Substitutions in a nanobody against a YlbF family regulator

The surface this nanobody covers is a helical face of a YlbF family regulator from Bacillota. CDR2 lies against a mostly polar stretch, framework side chains cover the middle, and CDR3 reaches a mix of aromatic, aliphatic and basic residues. All structures and binding effects here come from computation, not measurement.

Target: MKKMTIIEKAHELGEMIKASKEMEALSLAEKVQQEDSDAQQLIADFNIKRLNLAREIQGGKISEEEAIKKNNEAFSEMVEKSESIKKYVEAKKQFDNLVNSVNNVINIYIMGEQQGCTHNCSTCGGCH

Starting nanobody: QVQLQESGGGLVQAGGSLRLSCAASGRLFYGDDMGWYRQAPGKERELVATISVGGSTFYADSVRGRFTIARDNAKNTVYLQMNSLNPEDTAVYYCNAQDDGDMYSLAPFYWGQGTQVTVSS

Modelled complex:
Amino acid sequence: MKKMTIIEKAHELGEMIKASKEMEALSLAEKVQQEDSDAQQLIADFNIKRLNLAREIQGGKISEEEAIKKNNEAFSEMVEKSESIKKYVEAKKQFDNLVNSVNNVINIYIMGEQQGCTHNCSTCGGCH
Amino acid sequence: QVQLQESGGGLVQAGGSLRLSCAASGRLFYGDDMGWYRQAPGKERELVATISVGGSTFYADSVRGRFTIARDNAKNTVYLQMNSLNPEDTAVYYCNAQDDGDMYSLAPFYWGQGTQVTVSS
Repeated sequence: MKKMTIIEKAHELGEMIKASKEMEALSLAEKVQQEDSDAQQLIADFNIKRLNLAREIQGGKISEEEAIKKNNEAFSEMVEKSESIKKYVEAKKQFDNLVNSVNNVINIYIMGEQQGCTHNCSTCGGCH
Repeated sequence: QVQLQESGGGLVQAGGSLRLSCAASGRLFYGDDMGWYRQAPGKERELVATISVGGSTFYADSVRGRFTIARDNAKNTVYLQMNSLNPEDTAVYYCNAQDDGDMYSLAPFYWGQGTQVTVSS
């Protein structure tokens, strides 16, 4: 049996992720959400609300903690108003869990047995 | 951090065309959902078009059939082709990028500085 290179293995992994049930579900949910005009308007409204919250933090009108609370409330309201958004969020969570699991395995070998940290700004200090 | 740079705005006569570009730099590991919004003087910012990571598009009714959004993931760039422009399209156009995994967070919503589009009659 021929030994594969690191890059060949990475391609194989990518093909498996692309063929996964998680990616299939996400792709379907994404398409449904994109074709749902009410959902697209709700998302736009949410993005504008987030912009306004960021301006209020910068202007000193609210604390970051208050803004996080308002953001979470606005997000929850958006999801409750739209079945296609709700299904997308659920599918995205499952897909992200798969990707995070893959990354954690890779990180075991690069970083050692450490990482419980995610890209959550509140837990590991990393935010992008 | 993601930084967004819009370009391609300007003055154009009614019936004309413009192509806006939005280049993203920084983290685009998976790619973000991208969009164009616009804000006319005295009005609230409004959605123009979005394009998902997978390439699915959405257009506001006011621009459907005239505007086309596209992305080039290799260049981390989204484009807005604007045809058959009329004076009602006059606005500052803003690019937006959003990582869907961060819909709960305030930190990662990304807007450009905007580019002015002016359509003369």

Numbering runs sequentially along each chain, with no antibody scheme. Substitutions are always in the nanobody, and the residues it is said to contact are the target's. Each variant is built on and compared with the incumbent, the best design so far.

The first variant combines G54P, Y104E and Y110L. In CDR2, the G54 backbone hydrogen bonds to target E30. In CDR3, Y104 rests on F75 and makes a backbone hydrogen bond to N71, while Y110 has no consistent partner. The set is predicted to be neutral, and the starting design stays. The variant cannot be placed reliably on the target, so the tie says little about these side chains.

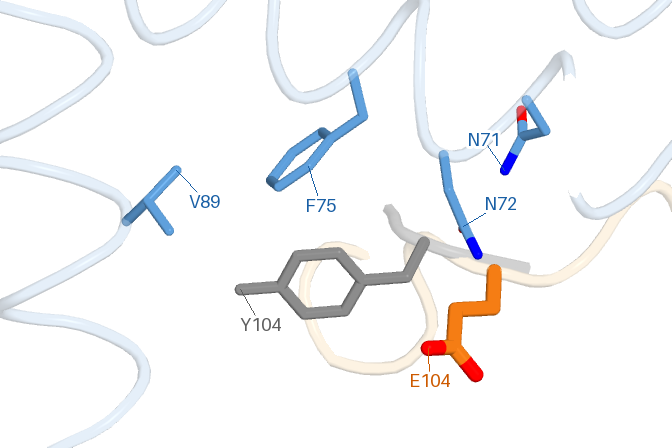
Y104E near target N71, N72, F75 and V89, with the old side chain gray, the new one orange and the target's residues blue. Each close-up shows one of several predicted models, with close polar atoms joined by dashes; a bond that most other predictions lack is treated as absent in the text.

Next come G54F, F58Y and S105A. G54 has its backbone bond to E30, F58 lies against S37 and Q40, and the S105 backbone bonds to R50. The combination is computed to be favorable and becomes the incumbent. F54 spreads over M23, L26, S27 and E30, Y58 adds Q34, and A105 only grazes R50 and N71. Broader coverage by CDR2 may explain the gain, though no substitution is isolated.

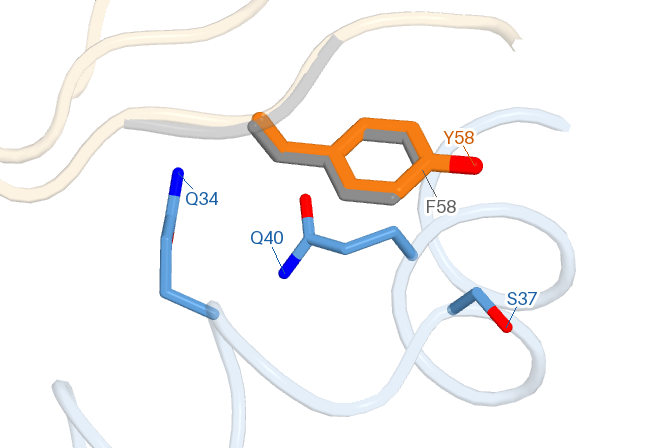
F58Y with target Q34, S37 and Q40.

F54V and Y58N replace both of those rings, one on the M23 patch and one across Q34, S37 and Q40. Predicted affinity decreases sharply, and no reliable binding mode emerges. Losing two broad contact surfaces at once is a plausible cause.

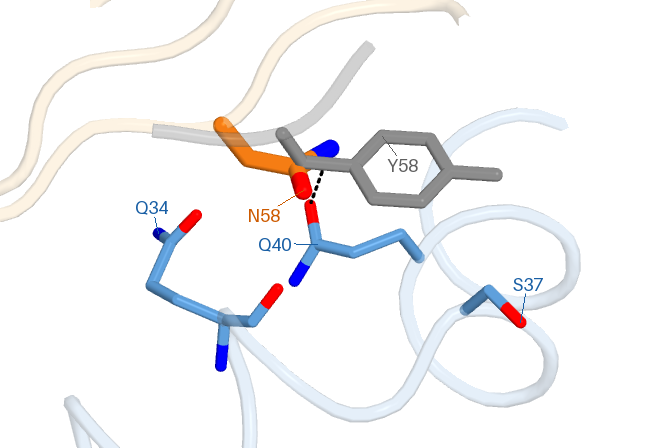
Y58N with target Q34, S37 and Q40.

Another variant carries D33S, S56R and Y58D. Nanobody D33, in CDR1, has no stable contact, S56 hydrogen bonds to E30 and Q34, and Y58 lies on Q34, S37 and Q40. The result is predicted to be strongly deleterious, again without a dependable structure. Removal of the Y58 ring is shared with the previous variant, making it a suspect, although a bulky arginine at 56 could also matter.

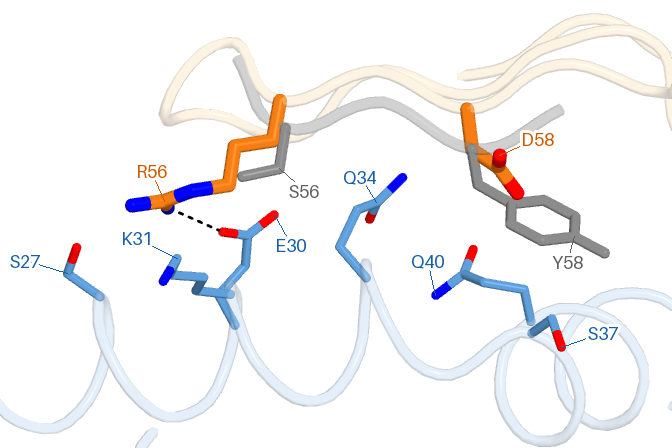
S56R and Y58D with target E30, K31, Q34, S37 and Q40.

S56N alone changes the serine that bonds to E30 and, through the backbone, to Q34. It is expected to help and is carried forward. Asparagine keeps the same contacts, so they do not explain the gain, though its amide may fit this polar spot better.

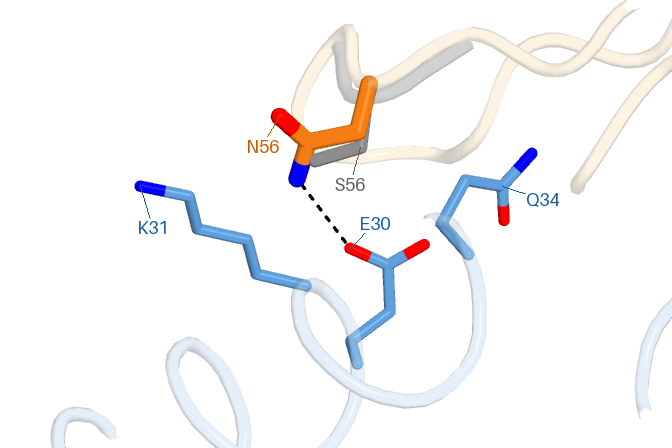
S56N with target E30, K31 and Q34.

N56Q lengthens that amide and comes with Y104N, which replaces a ring lying on F75 and V89. The pair is predicted to be harmful. Q56 touches E30, K31 and Q34 but loses both hydrogen bonds, and N104 hardly reaches N72 and F75. Either the missing bonds or the lost hydrophobic cover could be responsible.

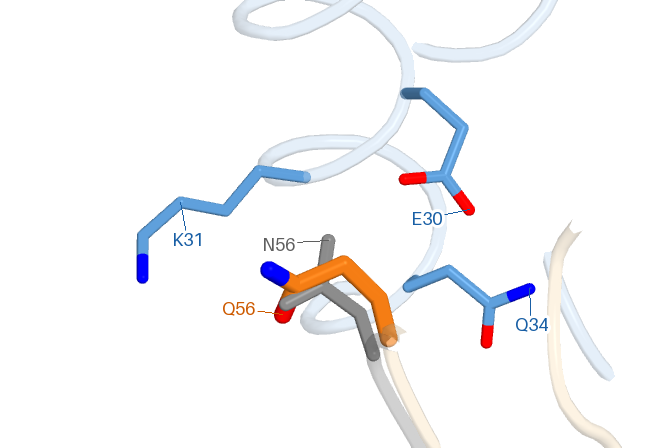
N56Q with target E30, K31 and Q34.

S52D, T57D and L106Y go in together. S52 hydrogen bonds to E30, T57 brushes Q34, and L106 sits on A67 and N71. Predicted affinity decreases. D52 puts a negative charge beside E30, which also loses its bond to N56, so repulsion is a likely contributor. D57 remains peripheral and Y106 only skims I68 and N71. New contacts from nanobody Y30 to F95, D96 and V99 do not compensate.

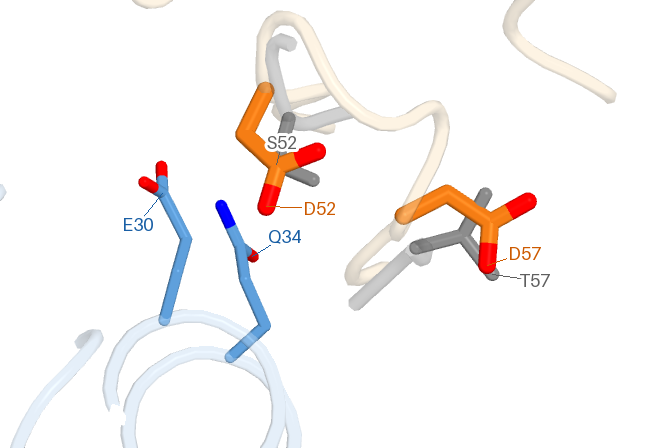
S52D and T57D with target E30 and Q34.

The next variant has S52T, V53T and P108G. Of the old residues, only S52, bonded to E30, touches the target consistently. This set is predicted to be beneficial and becomes the incumbent. T52 keeps the bond and adds packing on Q34, T53 grazes E30, and G108 has no regular partner. Elsewhere L106 gains L53, while D100 loses its bond to Y88. Threonine's extra methyl may improve the fit, or glycine may let CDR3 settle differently.

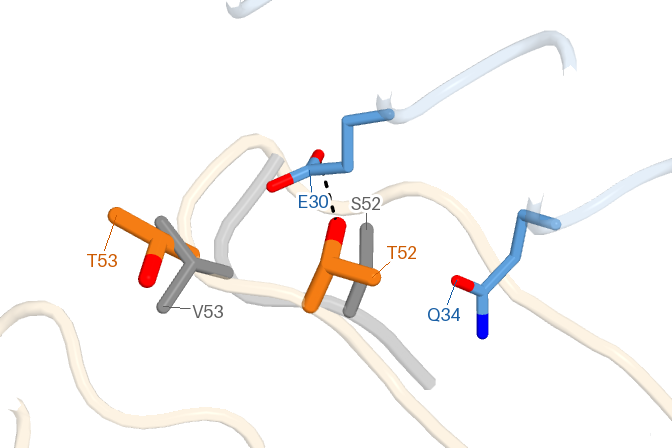
S52T and V53T with target E30 and Q34.

D33R reverses the charge of a nanobody aspartate that now sits near target E30. It is computed to be neutral and is not kept. The arginine hydrogen bonds to target Q33 and Q34, yet brings no net gain, suggesting that the original repulsion costs little.

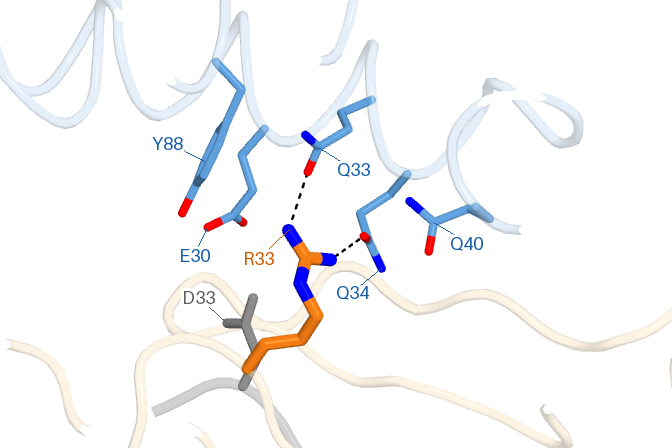
D33R with target E30, Q33, Q34, Q40 and Y88.

T50N alters a CDR2 threonine that hydrogen bonds to Q34. Predicted affinity holds steady, so threonine stays. N50 bonds to both Q34 and Q40, but framework L47 loses contact with Q40, perhaps an even trade.

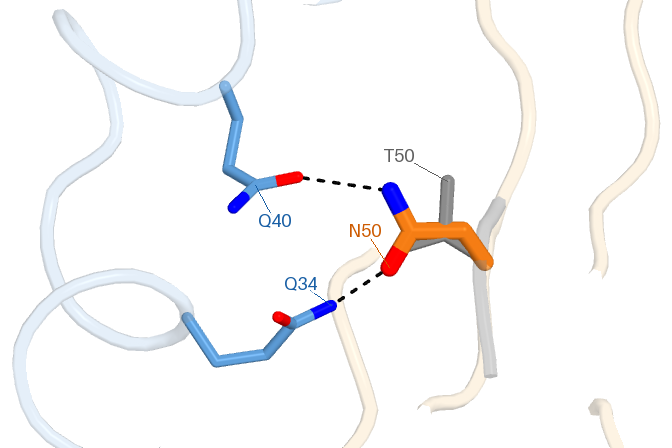
T50N with target Q34 and Q40.

T52R, F54H and M103V change the residues on E30 and Q34, on the M23 patch, and on Y88, respectively. Together they are predicted to be harmless, but do not displace the incumbent. R52 forms a salt bridge with E30 and hydrogen bonds to Q33, Q34 and Y88. H54 makes only glancing contact, and the V103 backbone bonds to R50. Polar gains may offset lost packing.

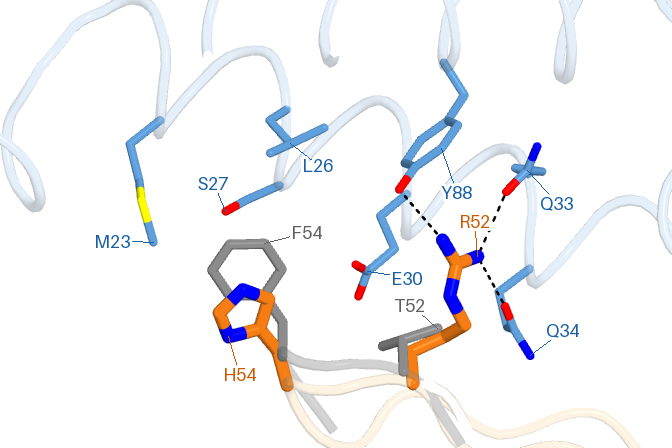
T52R and F54H with target M23, L26, S27, E30, Q33, Q34 and Y88.

T52Y, M103L and F109H follow. T52 bonds to E30, M103 lies on Y88, and F109 covers N47 and R50. This variant is expected to hurt. Y52 reaches Q33, Q40 and Y88 but loses the side-chain bond to E30, and neighboring T50 loses its bond to Q34. L103 moves to V89 and K92, while H109 keeps the old partners. The rigid tyrosine may disturb the polar network, though the blame cannot be assigned.

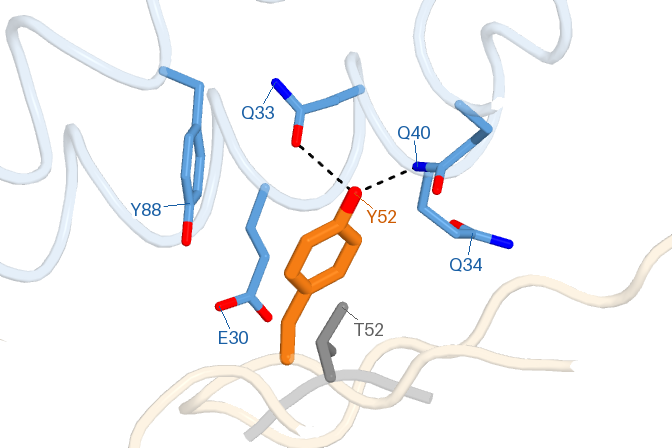
T52Y with target E30, Q33, Q34, Q40 and Y88.

Y58R arrives with N96F and L106V. Y58 covers Q34, S37 and Q40, N96 just reaches N47, and L106 nestles among R50, L53, A67, I68 and N71. The variant is computed to be highly unfavorable, with no trustworthy placement. Once more a large loss accompanies removal of the ring at 58, but a shorter side chain at 106 or crowding at 96 could contribute.

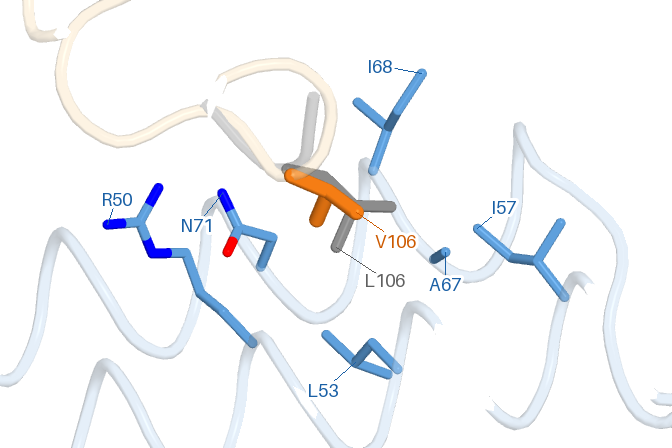
L106V with target R50, L53, I57, A67, I68 and N71.

T53I swaps out a threonine that only brushes E30. The change is predicted to be neutral and is dropped. Isoleucine makes equally little contact, which probably explains the indifference.

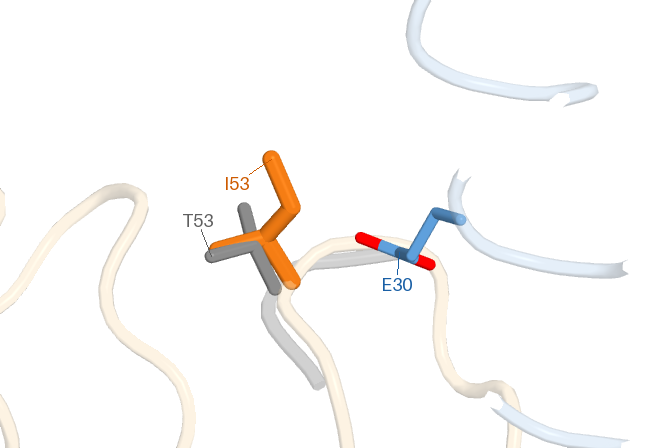
T53I with target E30.

F54S removes the ring lying on M23, L26, S27 and E30. Predicted affinity is essentially unchanged, and the incumbent stands. Serine hydrogen bonds to E30, possibly making up for the lost packing. The ring therefore looks dispensable here, which points more toward Y58N in the earlier F54V and Y58N pair.

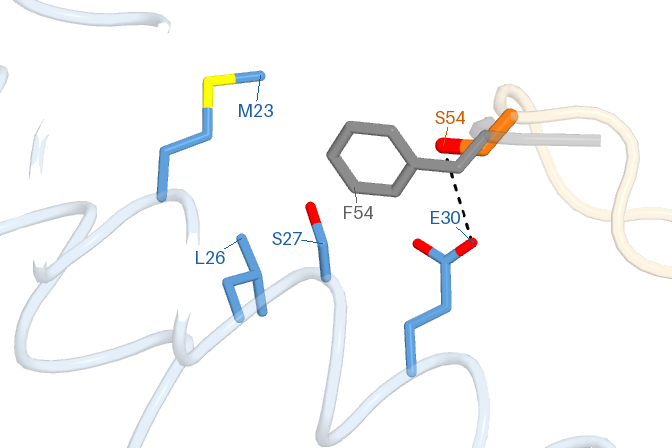
F54S with target M23, L26, S27 and E30.

F54Y, T57G and F109L change that same ring, the threonine grazing Q34, and the phenylalanine on N47 and R50. The trio is expected to make little difference and is not adopted. Y54 touches only M23 and E30, G57 stays marginal, and L109 keeps both partners. These positions appear tolerant.

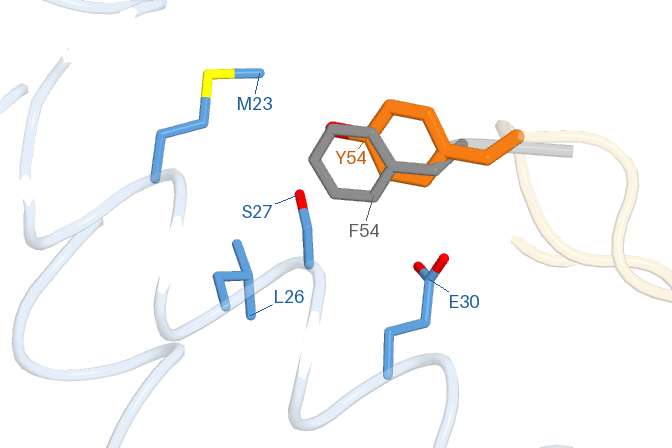
F54Y with target M23, L26, S27 and E30.

M103P replaces the methionine on Y88. This is computed to be neutral, so methionine remains. The P103 backbone bonds to R50 and neighboring Y104 takes up contact with Y88, which may cover the loss.

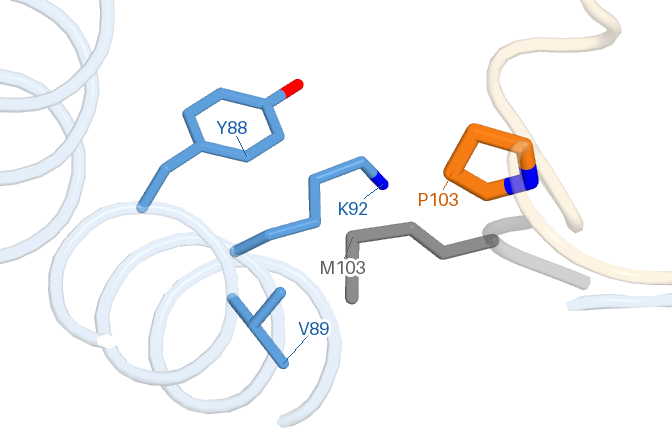
M103P with target Y88, V89 and K92.

Q98V and F109A shrink two CDR3 residues, a glutamine hydrogen bonded to R50 and the ring on N47 and R50. Predicted affinity increases, and both are kept. V98 and A109 each touch N47 and R50 only lightly, while Y104 gains V89. The direct contacts do not explain the improvement, but less bulk may let the loop seat better.

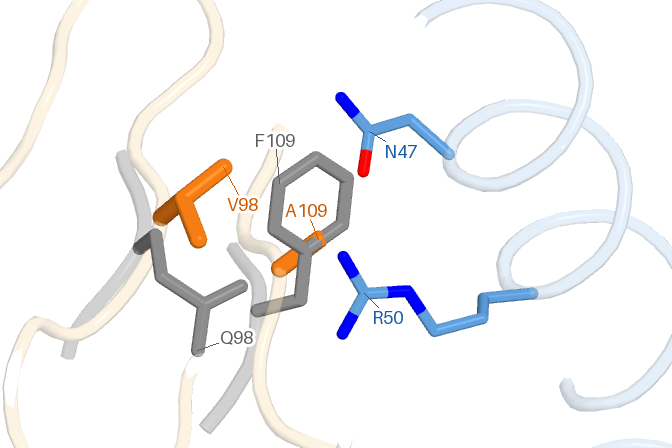
Q98V and F109A with target N47 and R50.

That variant is the best overall and is predicted to bind far better than the start, with a confidently modelled interface. It carries S52T, V53T, G54F, S56N, F58Y, Q98V, S105A, P108G and F109A.

Final nanobody: QVQLQESGGGLVQAGGSLRLSCAASGRLFYGDDMGWYRQAPGKERELVATITTFGNTYYADSVRGRFTIARDNAKNTVYLQMNSLNPEDTAVYYCNAVDDGDMYALAGAYWGQGTQVTVSS

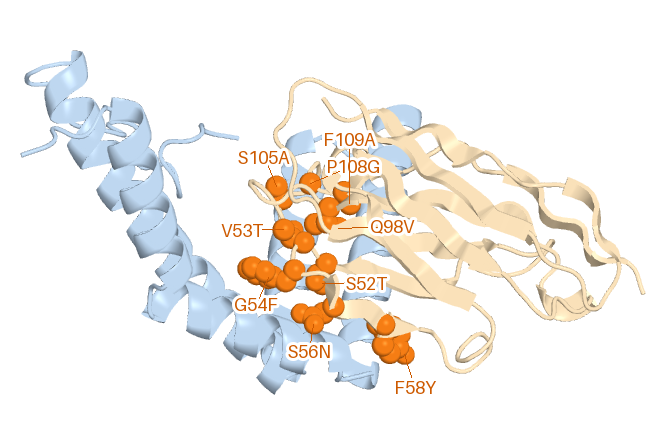
The final complex, with the target pale blue, the nanobody pale orange and side chains that differ from the start as orange spheres.

Against target E30 and Q34, the predictions favor compact hydrogen-bonding side chains in CDR2: threonine or asparagine at 50, threonine at 52, and asparagine at 56, the only gain isolated by a single substitution. They favor an aromatic at 58 across Q34, S37 and Q40. Nanobody positions 33, 53, 54 and 103 are more forgiving, and extra hydrogen bonds do not necessarily help.

In CDR3, the favored design places Y104 on target F46, F75, M78 and V89, L106 on L53, A67, I68 and N71, and D100 in a salt bridge with K92, with smaller nonpolar residues at 98 and 109. Framework Y37, L47 and W111 cover the middle around target A44, N47, I48 and L51, though they are never varied. The predictions argue against losing the ring at 58 and, more tentatively, against aspartate or tyrosine at 52, glutamine at 56, asparagine at 104 and replacing L106. Each of these warnings comes from variants with several substitutions.